The target is a bacterial DUF2442 domain-containing protein.

Target sequence: MYIVEPWIVTVVRPLMGRTLEVEFRDGTTGSIDLHELIYSSDAGVFEALRDDDEFARVYIEHGAVTWPCGVDLAPDGMWAEITGKDPFEV

Starting nanobody, numbered sequentially along the chain: QVQLQESGGGLVQAGGSLRLSCAASAALKLFRKYGWYRQAPGKERAAAAAASRSGGTVAADSVKGRFTISRDNAKNTVYLQMNSLKPEDTAVYYCAAVRLFQSEYDYWGQGTQVTVSS

All structures and changes in binding here are computed predictions, not measurements.

Problem 1. The binder's Ala50 grazes target Phe88 and Val90. Its CDR3 residue Phe101 nestles among target Ile32, Leu34, Leu73, Met78 and Glu81, with a backbone hydrogen bond to Ala74. Evaluate A50W+F101E: better binder, worse, or equivalent?

Solution. Predicted worse, so the start remains the running best. No reliable pose emerges. A carboxylate probably suits this largely hydrophobic pocket poorly, though the bulky tryptophan may share the blame.

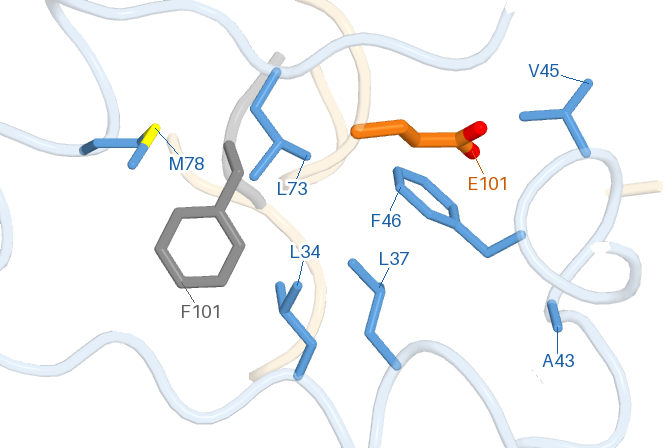
F101E overlaid on the earlier pose near target Leu34, Leu73 and Met78, with the old side chain gray, the new orange and target residues blue. These views use one predicted model apiece and draw its polar contacts as dashes; the description keeps to bonds found in a majority of the models.

Problem 2. Binder Leu30 touches target Glu36 and Leu37, and Arg53 forms a salt bridge with Glu81. Arg99 lies against Leu37, Ala43 and Phe46 and hydrogen-bonds to the Asp42 and Ala43 backbone. Would L30Q+R53A+R99L hurt binding?

Solution. Yes, it is predicted to hurt. The binder's placement becomes uncertain. Removing both arginines plausibly costs polar contacts and attraction to an acidic surface.

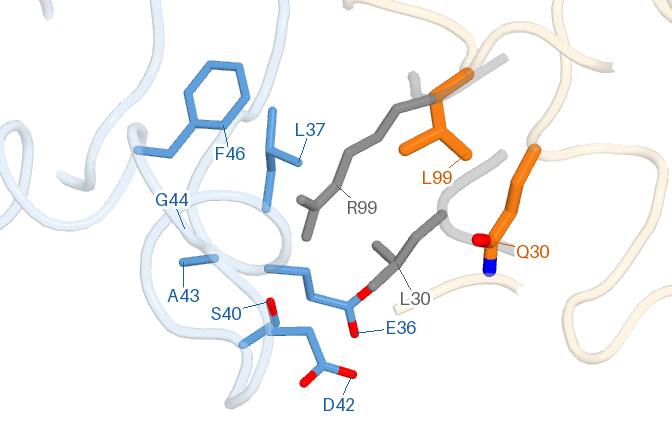
R99L and L30Q near target Glu36, Leu37 and Asp42.

Problem 3. Binder Ala59 has no steady partner, Arg99 holds the target backbone at Asp42 and Ala43, and Gln102 hydrogen-bonds to the Asp72 backbone. Is A59I+R99Y+Q102F a stronger binder?

Solution. No, it is predicted to be weaker, again without a trustworthy pose. Replacing Arg99 is common to this round and the previous one, which suggests, without proving, that its guanidinium group matters.

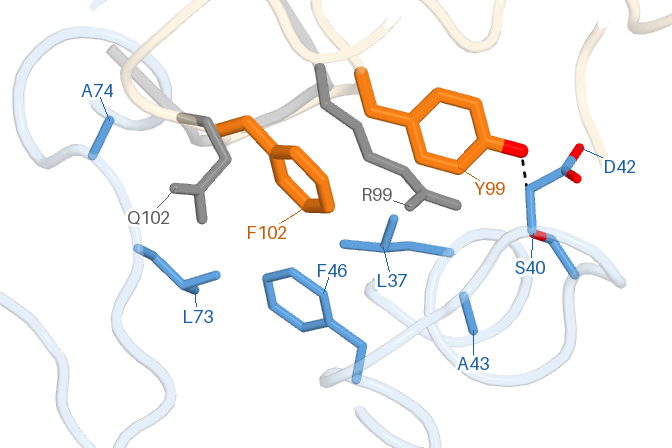
R99Y and Q102F near target Leu37, Asp42 and Phe46.

Problem 4. Binder Lys33 rests against target Phe88, and Val58 against Phe88 and Val90. Would K33R+V58K be preferred over the running best?

Solution. Yes, it is predicted to bind far better and becomes the running best. Both new side chains keep the old contacts, and Arg33 adds a salt bridge to target Asp86. Binder Arg32 and Ser103 also reach target Asp76, and Ser52 meets Asp86. Long cationic side chains probably suit an aromatic ring flanked by acids.

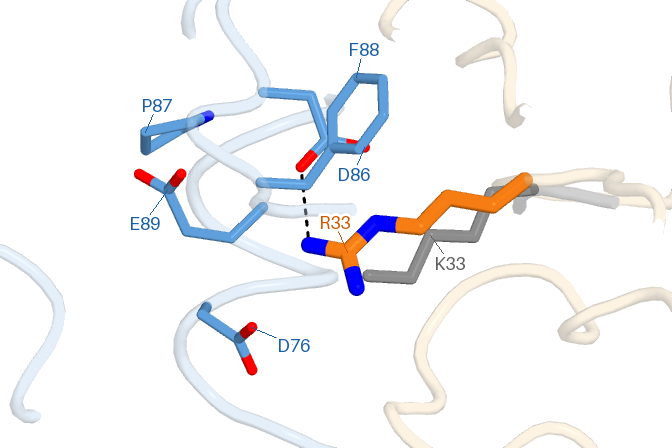
K33R near target Asp76, Asp86 and Phe88.

Problem 5. Binder Ser54 skims target Gly84 and Asp86, while Gln102 bonds to the Asp72 backbone. Claim: S54Y+Q102M and the running best bind about equally. True or false?

Solution. False; the variant is predicted to bind better and is carried forward. Tyr54 covers target Ala80, Gly84 and Asp86, hydrogen-bonding to Glu81 and the Ala80 and Glu81 backbone. Met102 trades its predecessor's hydrogen bond for contact with Leu37 and Phe46. Binder Arg33 now pairs with target Asp76. Added buried surface at either mutated site could explain the gain.

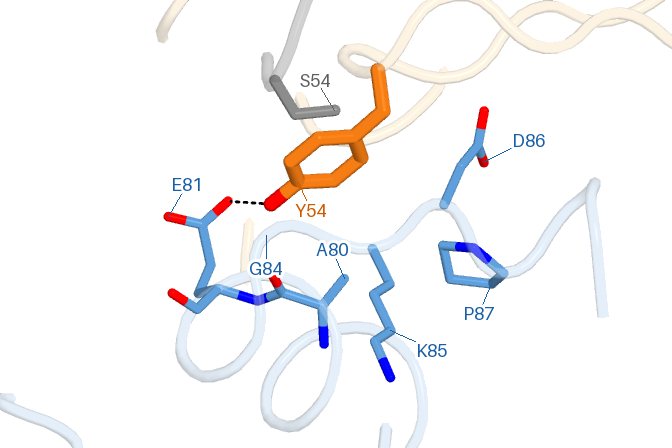
S54Y near target Ala80, Glu81, Gly84 and Asp86.

Problem 6. Binder Tyr54 covers target Ala80, Gly84 and Asp86, Lys58 touches Phe88, and Met102 meets Leu37 and Phe46. Evaluate Y54N+K58V+M102Q: better, worse, or equivalent?

Solution. Worse, by prediction, so it is dropped. Asn54 retains only Gly84, Gln102 returns to the Asp72 backbone, and binder Arg33 loses target Asp76. Val58 spreads across Phe88, Glu89 and Val90, but this apparently cannot offset the losses.

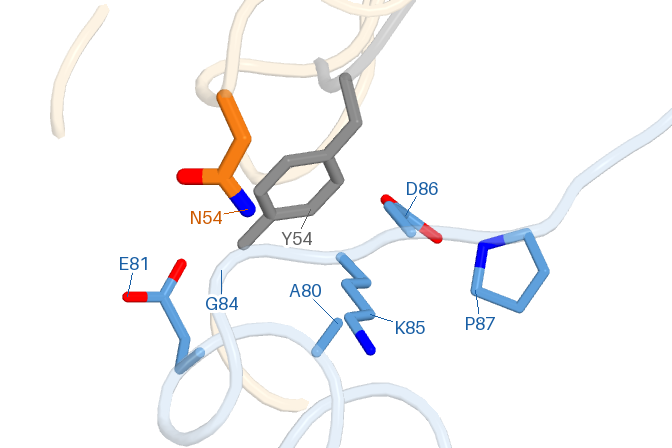
Y54N near target Ala80, Gly84 and Asp86.

Problem 7. Binder Arg33 pairs with target Asp76, Ser52 hydrogen-bonds to Asp86, and both touch Phe88. Leu100 leans on Glu81. Would R33P+S52L+L100Y hurt binding?

Solution. Yes, the predicted damage is large, and no convincing complex forms. Proline cannot make the salt bridge and may distort CDR1, while leucine lacks serine's hydroxyl. The tyrosine's part is unknown.

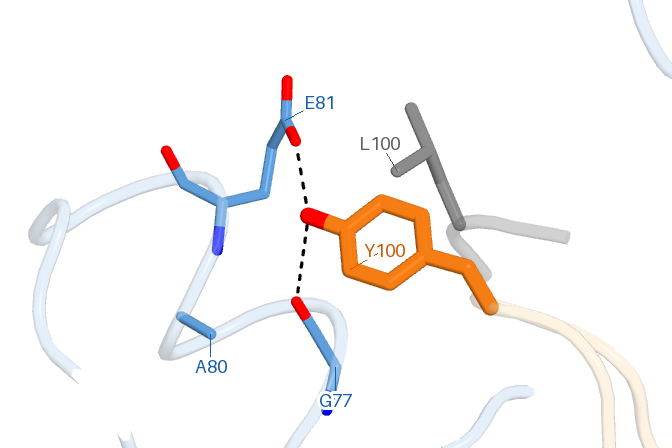
L100Y near target Gly77, Ala80 and Glu81.

Problem 8. Binder Gly56 makes a backbone hydrogen bond to target Asp86, and Leu100 touches Glu81. Is G56I+L100I a stronger binder?

Solution. No, it is predicted to be far weaker. Ile100 keeps Glu81, and Ile56 touches Asp86, Phe88 and Glu89, but the backbone bond disappears, as do binder Tyr54's bonds to target Glu81. A branched residue may disturb a CDR2 turn that needs glycine's flexibility.

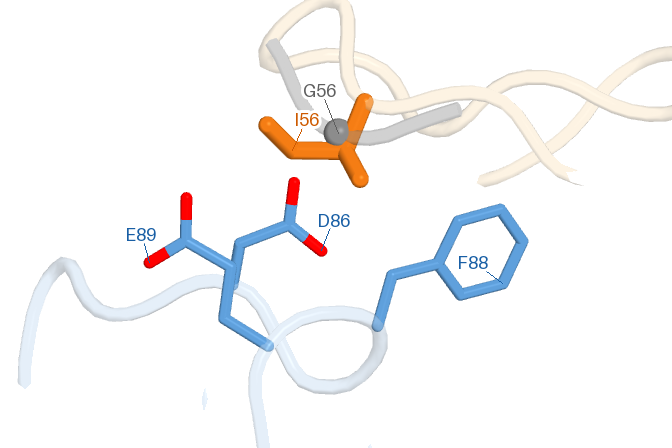
G56I near target Asp86, Phe88 and Glu89.

Problem 9. Binder Phe101 fills the pocket at target Ile32, Leu34 and Met78, and Ser103 hydrogen-bonds to Asp72 and the Ala74 backbone. Would F101G+S103D be preferred over the running best?

Solution. No, the running best is expected to bind far better. The variant finds no dependable pose. Glycine would leave the pocket empty, and aspartate would bring a like charge toward target Asp72; either could be costly.

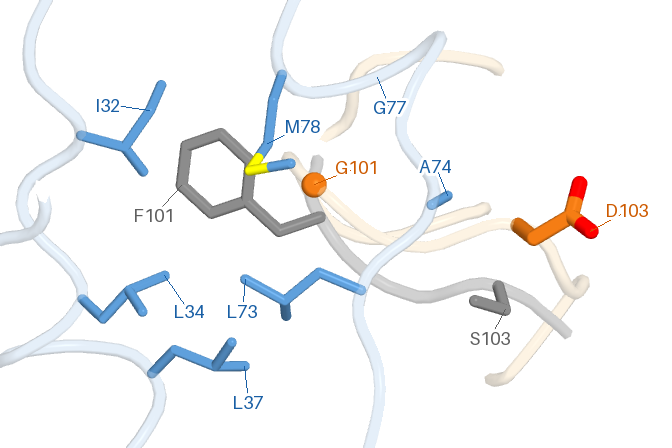
F101G and S103D near target Ile32, Leu34, Ala74 and Met78.

Problem 10. Binder Tyr54 spans target Ala80, Gly84 and Asp86, and both it and Leu100 contact Glu81. Claim: Y54S+L100V and the running best bind about equally. True or false?

Solution. False; the variant is predicted to bind worse. Val100 still touches Glu81, but Ser54 reaches only Asp86. Losing the ring's coverage is the likelier cause, consistent with round 6.

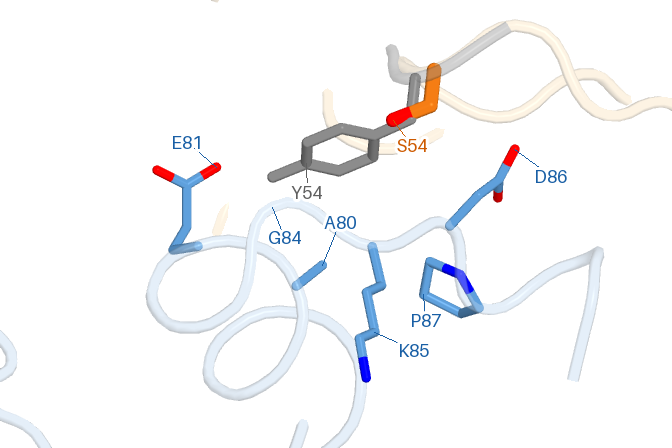
Y54S near target Ala80, Gly84 and Asp86.

Problem 11. Binder Tyr54 lies between target Glu81 and Asp86, and Gly55 just brushes Asp86. Evaluate Y54D+G55Y: better, worse, or equivalent?

Solution. Far worse in the prediction, with no credible pose. Aspartate would face repulsion from the target's acids, and a ring at position 55 apparently cannot stand in for one at 54.

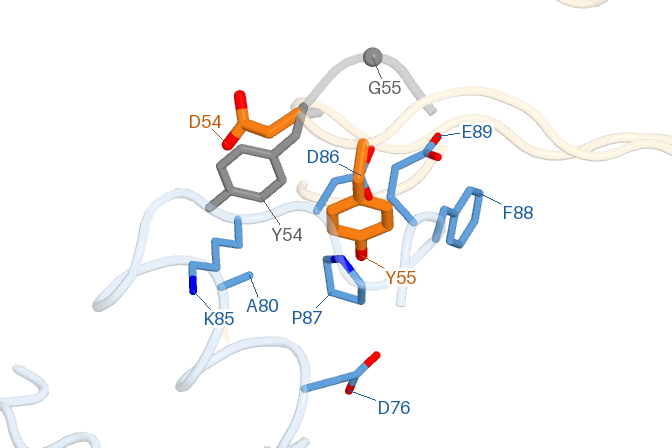
Y54D and G55Y overlaid on the earlier pose near target Ala80, Asp86 and Phe88.

Problem 12. Binder Ser52 hydrogen-bonds to target Asp86 beside Phe88, and Ser103 bonds to Asp72 and the Ala74 backbone. Would S52L+S103G hurt binding?

Solution. Yes, it is predicted to hurt badly, and the pose is unresolved. S52L also featured in round 7, so position 52 may need a small polar residue. Glycine could additionally loosen CDR3.

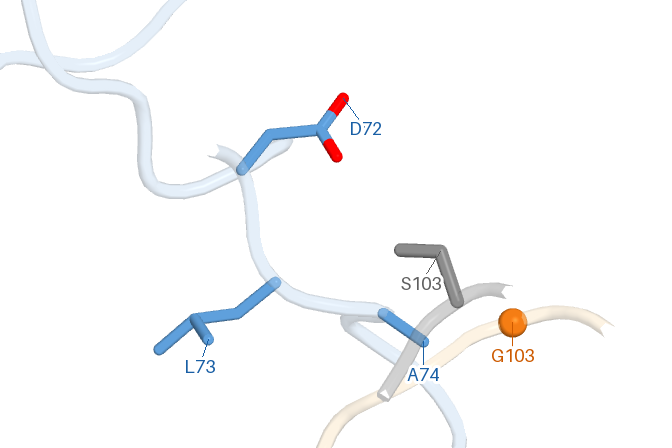
S103G near target Asp72, Leu73 and Ala74.

Problem 13. Binder Tyr54 hydrogen-bonds to target Glu81, Gly55 grazes Asp86, and Phe101 contacts Ile32, Leu34, Met78 and Glu81. Is Y54F+G55N+F101L a stronger binder?

Solution. No, it is modelled as weaker. Phe54 keeps Ala80, Gly84 and Asp86 without the hydrogen bonds, and Asn55 remains marginal. Leu101 keeps its backbone bond to Ala74, but its side chain touches only Met78. An underfilled pocket is a plausible cause.

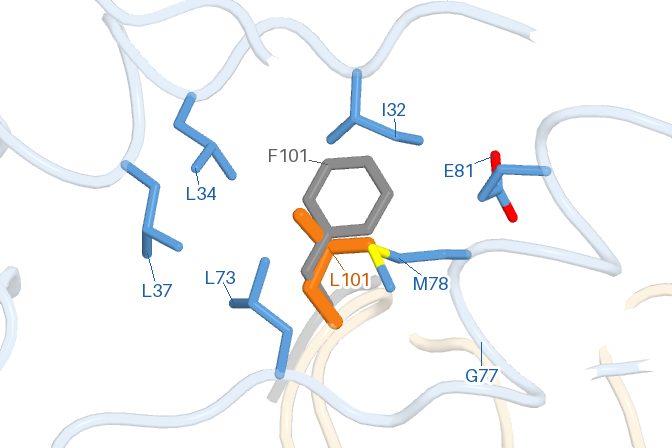
F101L near target Ile32, Leu34 and Met78.

Problem 14. Binder Tyr34 makes no lasting target contact, and Ala50 touches target Phe88. Would Y34V+A50L be preferred over the running best?

Solution. Yes, it is predicted to bind better and takes over as the running best. Val34 stays off the target and Leu50 still meets Phe88. Leucine may fit that ring more snugly, but the contacts do not really explain the gain.

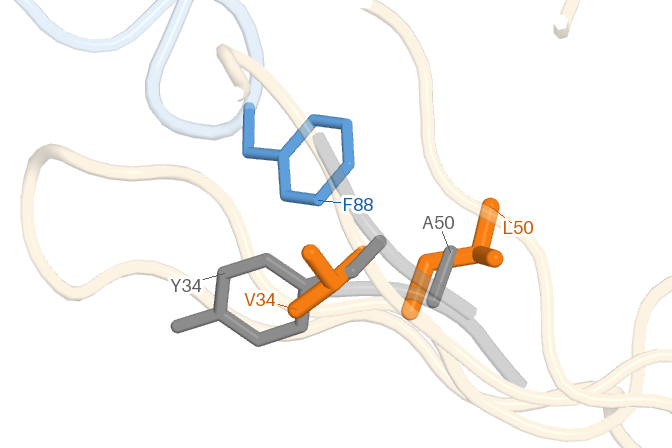
A50L and Y34V, with target Phe88.

Problem 15. Binder Ala51 hardly reaches target Phe88, and Arg53 forms a salt bridge with Glu81. Claim: A51R+R53E and the running best bind about equally. True or false?

Solution. False; predicted binding is worse. Arg51 adds no firm contact, while Glu53 sits close to target Glu81, and binder Tyr54 loses a hydrogen bond there. Turning attraction into repulsion is the probable reason.

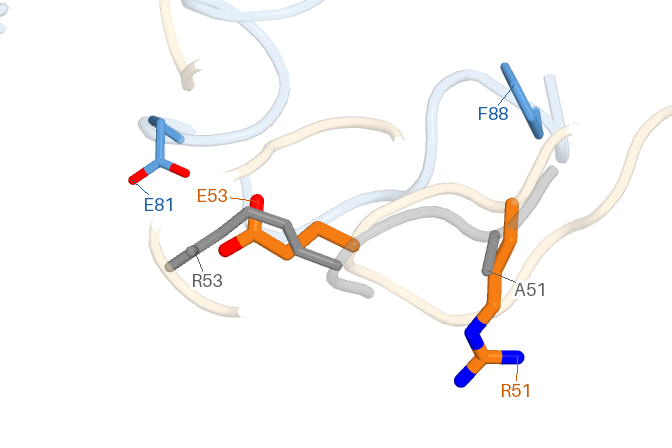
R53E and A51R near target Glu81 and Phe88.

Problem 16. Binder Ala51 skims target Phe88, Tyr54 hydrogen-bonds to Glu81 while covering Ala80, Gly84 and Asp86, and Ser103 bonds to Asp72. Evaluate A51G+Y54F+S103M: better, worse, or equivalent?

Solution. Predicted better, and it is kept. Gly51 remains peripheral, Phe54 preserves the ring's coverage, and Met103 extends along Asp72, Leu73, Ala74 and Pro75. That broader contact may outweigh the lost hydrogen bonds. Tyrosine's hydroxyl looks dispensable, pointing to F101L or G55N as the problem in round 13.

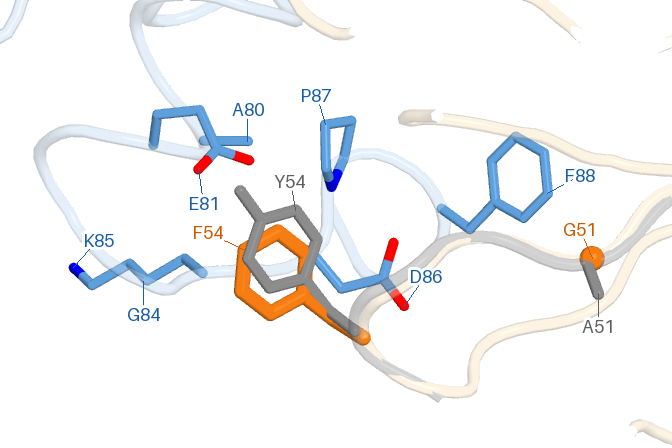
Y54F and A51G near target Ala80, Gly84, Asp86 and Phe88.

This variant is the best overall, with a confidently modelled interface and far better predicted binding than the start. It carries K33R+Y34V+A50L+A51G+S54F+V58K+Q102M+S103M.

Final sequence: QVQLQESGGGLVQAGGSLRLSCAASAALKLFRRVGWYRQAPGKERAAAALGSRFGGTKAADSVKGRFTISRDNAKNTVYLQMNSLKPEDTAVYYCAAVRLFMMEYDYWGQGTQVTVSS

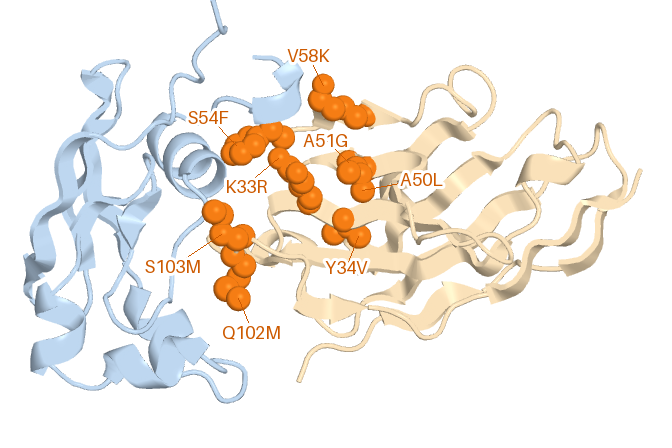
The final complex, with the target pale blue, the binder pale orange and side chains that differ from the start as orange spheres.

Because mutations always came in groups, individual preferences are inferences. In CDR3, the predictions favor Phe101 in the target's Ile32, Leu34 and Met78 pocket, with flexible hydrophobic neighbors: Met102 against Leu37 and Phe46, and Met103 along Asp72 to Pro75. They favor an aromatic ring at binder position 54, over target Ala80, Gly84 and Asp86, and a cluster of Arg33, Leu50 and Lys58 around target Phe88.

The target's acids appear to want cations and hydrogen-bond donors: binder Arg32 and Arg33 for Asp76, Arg53 for Glu81, Arg99 for the Asp42 backbone, and Ser52 and the Gly56 backbone for Asp86. The predictions argue against acidic residues at binder positions 53, 54, 101 and 103, smaller side chains at 54 and 101, added bulk at 52 and 56, and replacing Arg99.